Designing a minibinder against a cyanobacterial repeat protein

The target was a tetratricopeptide repeat protein from Cyanophyceae, possibly one domain of a longer chain. The binding site lay along its helices, where nonpolar side chains mixed with lysines and glutamines.

Target sequence: MYNDRGLAQFNLQNYEGAIADFSLAIRLNANDARAYYNRGCACQKHGDEHNAIHDFTQSLRLNPVNVAAYVNRGLARYQLGYQQAAIADLQQAAQGYLHQGETAACHKLLKLLQIQRDTTEWQIASIDA

Starting binder, 64 residues: PSLFEVIVILYSKFVEKAKSEEEAKEIIRSLLSGYDDPEEREIIYRKTSKAVKKAGFNFDPRKL

A model of the two together, with the target as the first chain:
């Protein structure tokens, strides 16, 4: 009930109302991975990246194979400057895309991460030397 | 957001953080590879041009 109403509010761009309804869904069932994921999306649309990260984290604890949750948490983390954590999330998303048969998306993510890793590996090697 | 939009946003954020103009160009060339639709390419040019300016570089993605 509250998940459906929250989605309707989200589609009407009432993100505060959506967050309230998804919060009620979570209160009634604290193991509802979808409700945490949906509230995270509403938090992101509302501009609350910290709460979005928290909700995506809870969703992933309950359903660790949700590719969209890894993508969205990675974006939120990257926007807040948590680059290493964001990269880790995007690596998980790339693996998820591969398992879903989205090979073009997987390759785009892997190439992007390879460019970043090459720079990081150079910096690490220089420091160790 | 669509899969295309997600990819473009991710690439654009990496362009903003690029350590060199050559890294930024490599990221943008990689993004453009495989997108032949003129409307999609225009979206990429607009988003990456903003990211290039934010990173402090002077090149135009349309000329890559």
């Amino acid at each position: 009930m509250y998940n459906d109403r929250g989605l309707a509010q989200f589609n009407l761009q009432n993100y505060e109302g959506a967050i309230a309804d998804f919060s009620l869904a979570i209160r009634l069932n604290a193991n509802d991975a979808r409700a945490y994921y949906n509230r995270g999306c509403a938090c992101q649309k509302h501009g609350d990246e910290h709460n979005a990260i928290h909700d995506f984290t809870q969703s992933l604890r309950l359903n660790p194979v949700n590719v969209a949750a890894y993508v969205n948490r990675g974006l939120a983390r990257y926007q807040l400057g948590y680059q290493q954590a964001a990269i880790a999330d995007l690596q998980q998303a790339a693996q998820g895309y591969l398992h879903q048969g989205e090979t073009a998306a997987c390759h785009k993510l892997l190439k992007l991460l390879q460019i970043q890793r090459d720079t990081t590996e150079w910096q690490i090697a220089s420091i160790d030397a | 957001p669509s899969l295309f939009e997600v990819i473009v946003i991710l690439y654009s954020k990496f362009v903003e953080k690029a350590k060199s103009e050559e890294e930024a160009k490599e990221i943008i060339r990689s993004l453009l590879s495989g997108y032949d639709d003129p409307e999609e390419r225009e979206i990429i040019y607009r988003k990456t041009s903003k990211a290039v300016k934010k990173a402090g570089f002077n090149f135009d993605p349309r000329k890559l």

The binder's first helix lay against target residues including L75, Y78, L109 and L112, while its second met target K108 and I115. All structures were computed, and each change in binding reflects how a model rated the predicted interface, with nothing measured. The starting binder served as the initial running best.

Design 1 combined V6M, L10N and E23Y. Binder L10, in the first helix, had rested against target L75 and L109, while V6 only grazed target V71 and E23 skimmed target I115, Q116 and T119. The modelled interaction got weaker. No reliable pose emerged, but a polar asparagine may have been a poor neighbor for two leucines.

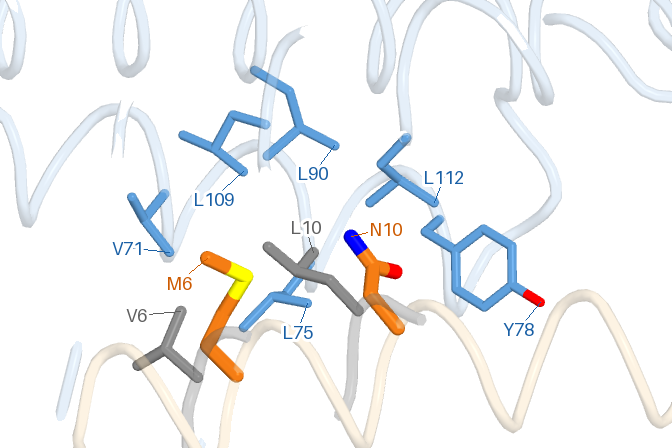
L10N and V6M near target V71, L75 and L109, with old side chains gray, new ones orange and target residues blue. In every panel, a dashed line is a polar contact in that particular model; some don't hold up in repeat predictions, and the text doesn't count them.

Design 2 made Y11R, K17L and E26D. Binder Y11 had touched target K108 and L112 and hydrogen-bonded to the K108 backbone; K17 had met target Y78, and E26 target I115. Predicted affinity was lower, and the placement was uncertain. Arginine beside a target lysine could have introduced charge repulsion.

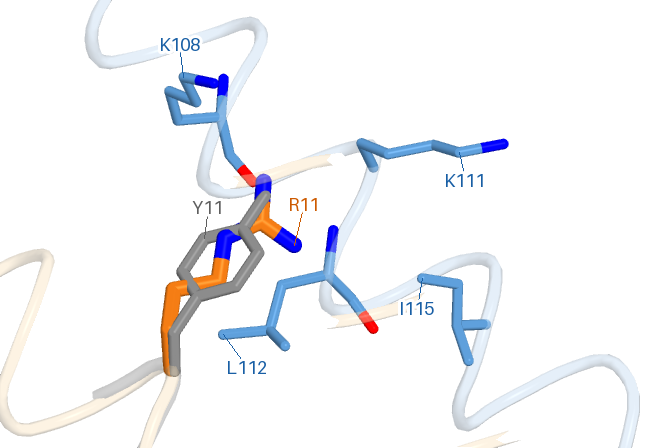
Y11R, overlaid on the earlier pose, near target K108, K111 and L112.

Design 3 carried L10M, K17Y and S33E. Binder L10 had contacted target L75 and L109, K17 target Y78, and S33 had formed a backbone hydrogen bond with target K108. The set was predicted to be damaging. Methionine preserved nonpolar character, and without a dependable pose the cause stayed unclear.

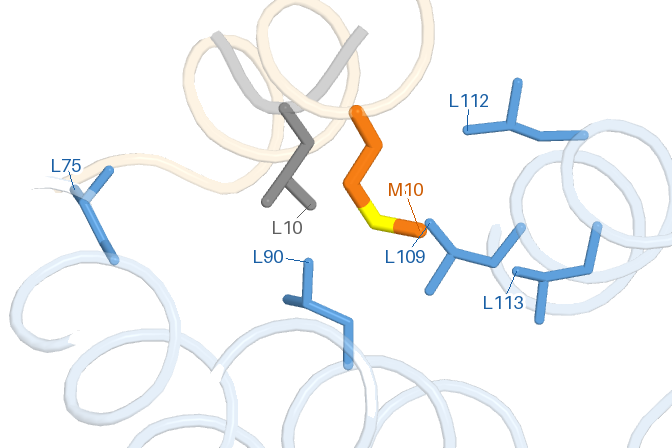
L10M among target L75, L90, L109 and L112.

Design 4 introduced I7V, Y11Q and K17F in the first helix. Binder I7 and Y11 had both leaned on target K108, and K17 on target Y78. These substitutions were predicted to destabilize the complex. The binder could not be placed with confidence, though a shorter side chain at 7 and no ring at 11 plausibly covered less of the lysine's hydrocarbon stem.

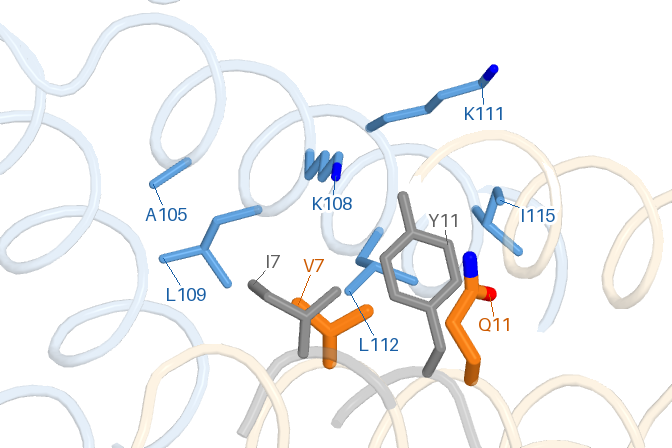
Y11Q and I7V near target K108, L109 and L112.

In design 5, the substitutions were L10K, Y11D and F14M. Together the original residues had covered target L75, Y78, K108, L109, L112, L113 and Q116. Predicted affinity was far lower, with no trustworthy pose. A likely reason was that two charges now faced a leucine-rich surface, where they would shed water with little compensation.

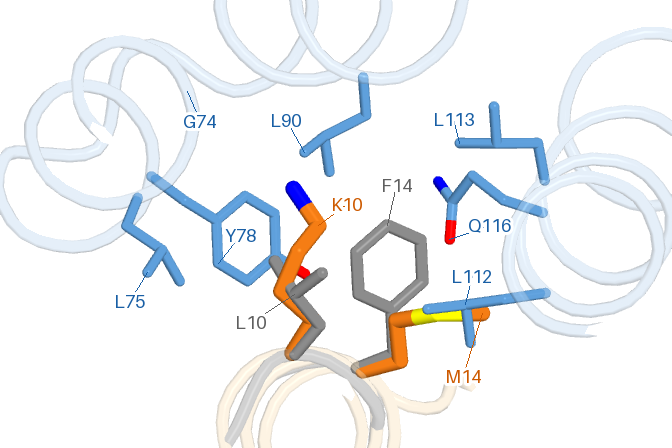
L10K and F14M, overlaid on the earlier pose, near target L75, Y78 and L112.

Design 6 brought together I7A, E26I and Y35H. Binder I7 and the loop residue Y35 had both touched target K108, and E26 had touched target I115. The combination was expected to hurt. Its geometry was unresolved, but two smaller side chains may have left that lysine less well enclosed.

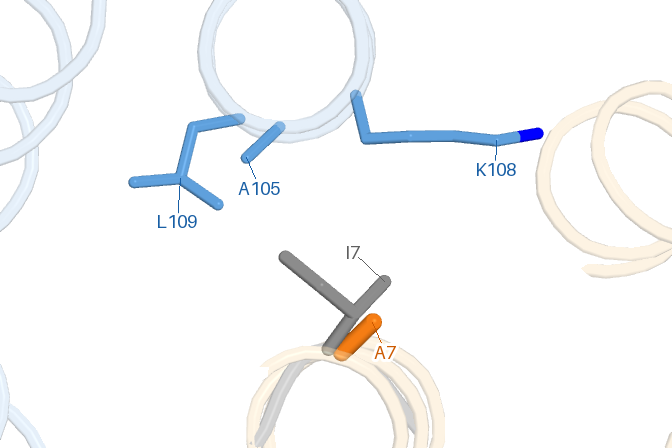
I7A, overlaid on the earlier pose, near target A105, K108 and L109.

Design 7 contained F14W, K17R and S33V. Binder F14 had sat among target Y78, L112, L113 and Q116, with K17 also at Y78 and S33 bonded through backbone to target K108. The modelled interaction weakened and no clear pose was found. The larger tryptophan ring may have been hard to accommodate at 14.

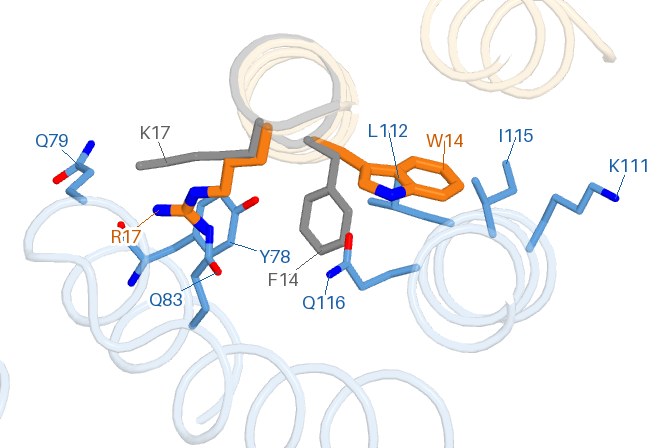
F14W and K17R, overlaid on the earlier pose, near target Y78, L112 and Q116.

Design 8 paired L3S with I7Y. Early in the first helix, binder L3 had contacted target Y97 and A105, and I7 target K108. The pair was predicted to destabilize the complex. Although the pose was doubtful, a small polar serine would probably have covered that nonpolar patch poorly.

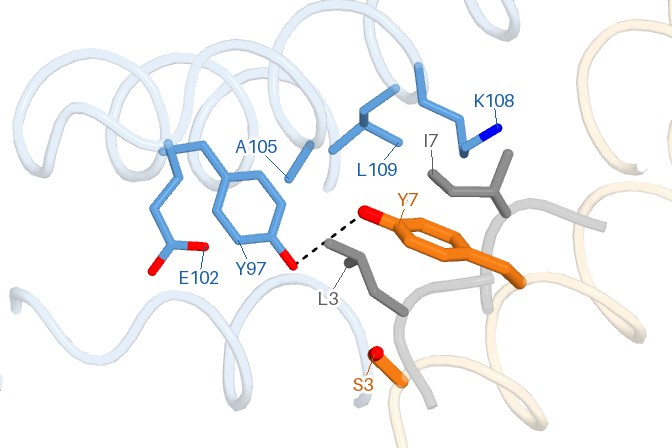
I7Y and L3S near target Y97, A105 and K108.

Design 9 made Y11L, K13G and F14Y. Binder Y11 had supplied the hydrogen bond to the backbone of target K108, while K13 and F14 had shared target Y78. Predicted affinity fell, and the docking was unreliable. Leucine has no side-chain hydrogen bond donor, and glycine tends to loosen helices, so either could have contributed.

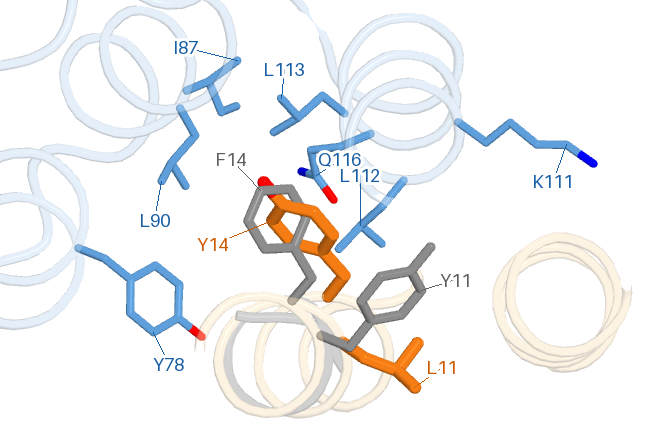
F14Y and Y11L near target Y78, L112 and L113.

Design 10 combined L3I, F14V and E26D, at binder positions that had touched target Y97 and A105, the cluster around target L112, and target I115, respectively. The changes were predicted to be damaging. No convincing pose explained this, although all three new residues favor helices less than those they replaced.

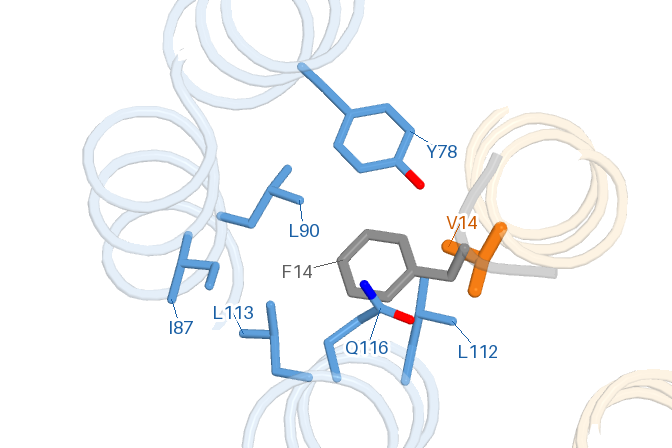
F14V near target Y78, L112, L113 and Q116.

Design 11 carried L3K, K19A and I27V. Binder L3 had met target Y97 and A105, K19 in the loop had reached target Q123, and I27 in the second helix had met target I115. The modelled interaction became weaker, with the placement in doubt. Putting a charge at 3 and trimming the other two side chains may have reduced nonpolar contact.

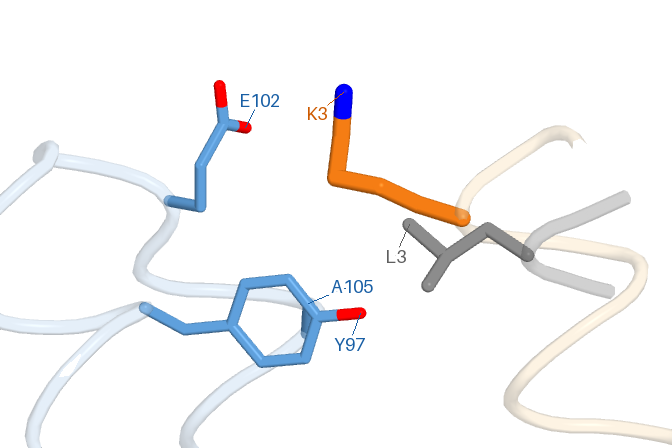
L3K near target Y97, E102 and A105.

For design 12, the substitutions were K13M, F14H and E26D. Binder K13 and F14 had both adjoined target Y78, F14 also target L112 and L113, and E26 target I115. This set was expected to hurt. Its contacts were uncertain, but histidine was perhaps too polar for those leucines.

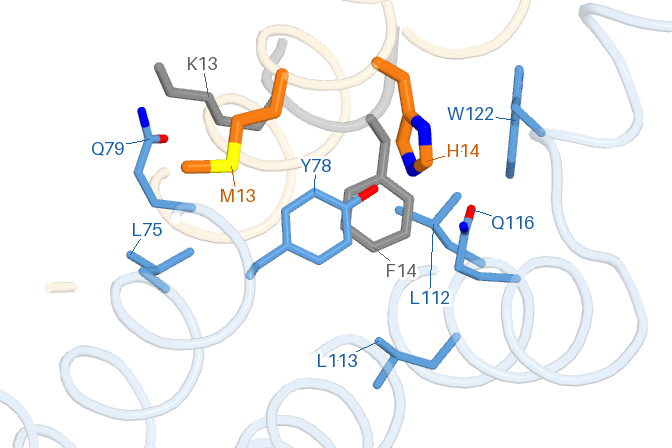
F14H and K13M near target Y78, L112 and L113.

Design 13 joined K17A to I27Y. Binder K17 had lain beside target Y78, and I27 against target I115. Predicted affinity was lower. With no credible pose, a lost contact at 17 could not be distinguished from crowding at 27.

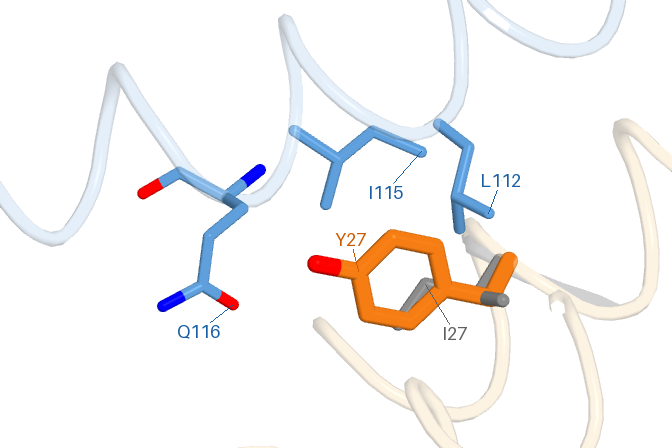
I27Y, overlaid on the earlier pose, near target L112, I115 and Q116.

Design 14 introduced P1M and F14L. Binder P1, at the amino terminus, had made no consistent target contact, whereas F14 had touched target Y78, L112, L113 and Q116. The modelled interaction got far stronger, and this became the running best. M1 lay against target Q44, K45 and L75 and formed a backbone hydrogen bond with target N72, while L14 retained contact with target Q116. The flexible methionine may have added an anchor, and leucine may have let the helix settle differently, but their contributions were not separated.

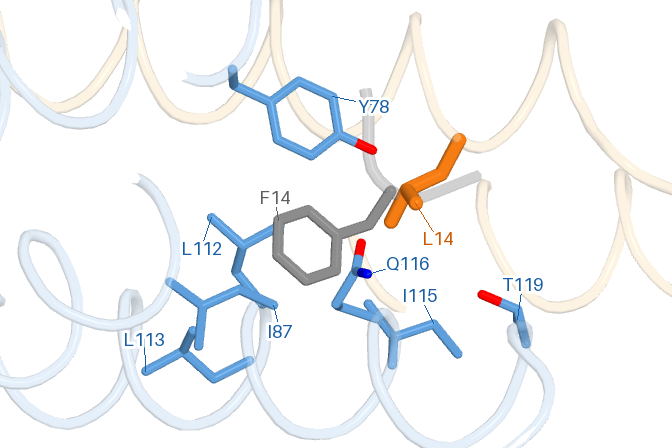
F14L near target Y78, L112, I115 and Q116.

Design 15 added E23L, E26A and Y35D to that background. Binder E23 had contacted target T119, E26 had just brushed target I115, and Y35 had rested on target K108. The additions were predicted to destabilize the complex greatly and were discarded. No secure pose remained. Aspartate might have attracted the lysine, but probably could not replace the broad surface of a tyrosine ring.

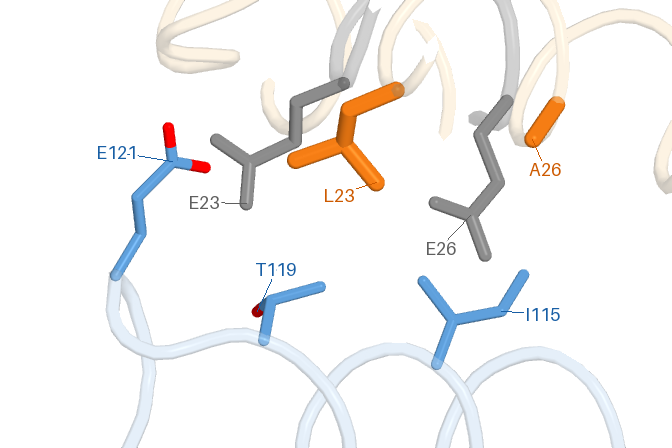
E23L and E26A near target I115, T119 and E121.

Design 16 made L3F, S30H and S33Q. In the running best, binder L3 had touched target V71, Y97, A105 and L109. S30 had touched target I115, and both serines had hydrogen-bonded with target K111. The set was predicted to be advantageous and became the running best. F3 kept the leucine's contacts and also reached target K108. H30 lay against target K111, and both H30 and Q33 formed backbone hydrogen bonds with target K108. Binder Y11 bonded to the backbones of target K108 and L112 but left target I115. Closer engagement around the lysines may have accounted for the gain.

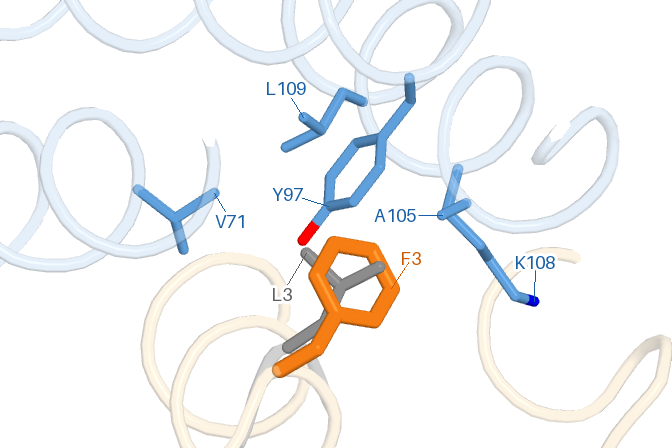
L3F among target V71, Y97, A105, K108 and L109.

Design 17 combined L10W with two reversions, F3L and Q33S. Binder L10 had by then contacted target L75, Y78, L90 and L112, while F3 and Q33 had both engaged target K108. Predicted affinity was higher, making this the running best. W10 kept the leucine's partners, added target G74 and A86, and hydrogen-bonded to target Q116. L3 withdrew from target K108, S33 again bonded to target K111, and Y11 lost its bond to the K108 backbone while regaining target I115. Tryptophan probably filled the hollow more completely while offering its ring NH to a polar neighbor, though it was not tested alone.

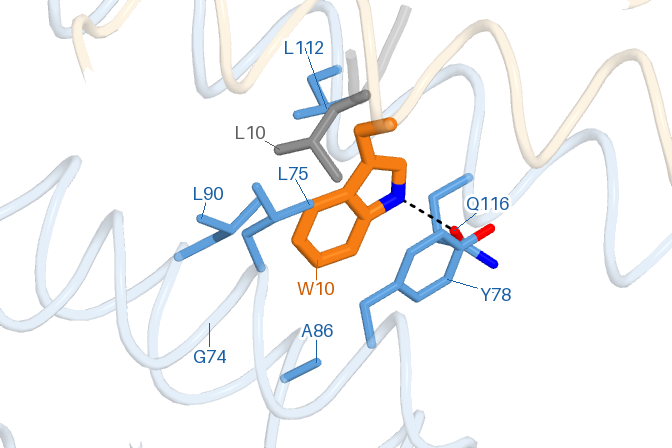
L10W among target G74, L75, Y78, A86, L90, L112 and Q116.

Design 18 carried L3V, K13M and K19T. Binder L3 had covered target V71, Y97, A105 and L109, K13 had met target Y78, and K19 target Q123. The substitutions were predicted to be tolerated, leaving the running best unchanged. V3 kept only target V71 and Y97, M13 added target Q79, and T19 merely grazed target S126. New contacts from binder I7 to target L109, and from I27 to target T119 and W122, may have offset the losses.

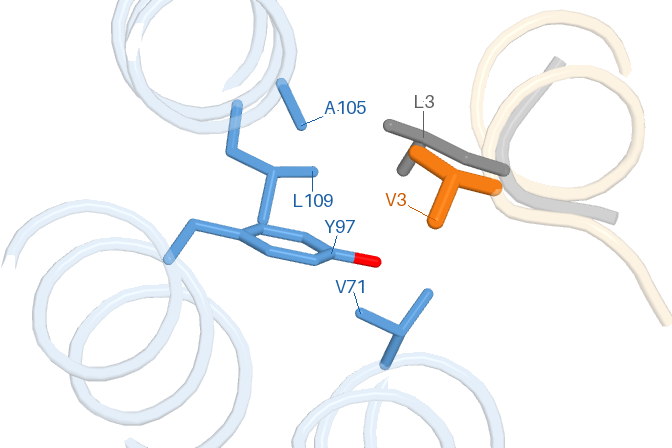
L3V near target V71, Y97, A105 and L109.

Design 19 made M1S, W10V and Y11F. Binder M1 had engaged target Q44, N72 and L75, W10 had occupied the hollow by target Y78 and L90, and Y11 had touched target L112 and I115. The modelled interaction got far weaker, and the binder adopted a different pose. S1 had no lasting contact, V10 met target I87, L90 and Q91, and F11 met target L109 and L110. Shrinking two likely anchors at once may have let the helix shift.

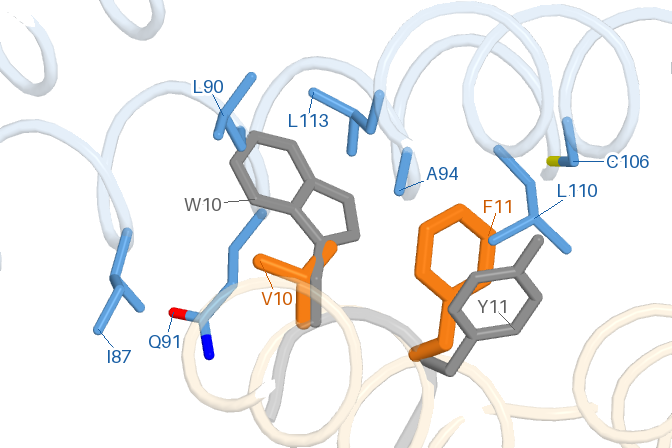
W10V and Y11F, with the old binder overlaid on the new pose, near target I87, L90 and L110.

Design 17 was the best overall. It retained P1M, L10W, F14L and S30H, had a confidently modelled interface, and was predicted to bind far better than the starting binder.

Final sequence: MSLFEVIVIWYSKLVEKAKSEEEAKEIIRHLLSGYDDPEEREIIYRKTSKAVKKAGFNFDPRKL

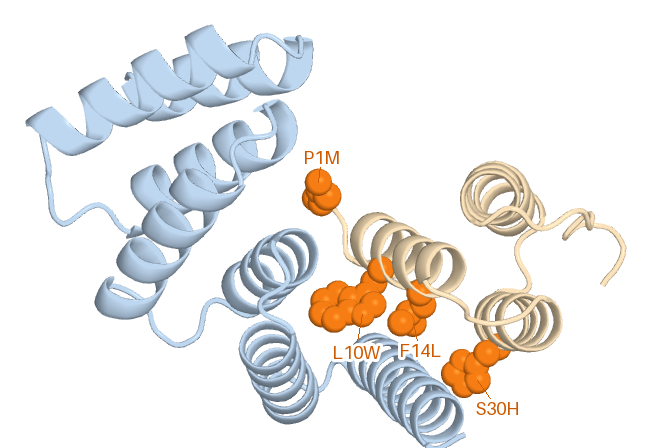
The final complex, with the target pale blue, the binder pale orange and side chains that differ from the start as orange spheres.

The predictions favored a largely nonpolar first helix, centered on tryptophan at binder position 10, which lay among target L75, Y78, L90 and L112 and hydrogen-bonded to target Q116. They also favored methionine at 1 reaching toward target Q44 and L75, tyrosine at 11 against target L112 and I115, and leucine at 14 beside target I115, Q116 and T119. Position 3 accepted leucine, phenylalanine or valine against target V71 and Y97. Around target K108 and K111, the preferred arrangement had isoleucine at 7, histidine at 30, serine at 33 and tyrosine at 35, combining side-chain coverage with hydrogen bonds.

The predictions argued against charged or small polar residues at binder positions 3, 10 and 11, and against giving up the tyrosine rings at 11 and 35 or the long side chains at 1 and 10. Every design changed several residues together, so these preferences were better supported as combinations than as rules for single positions.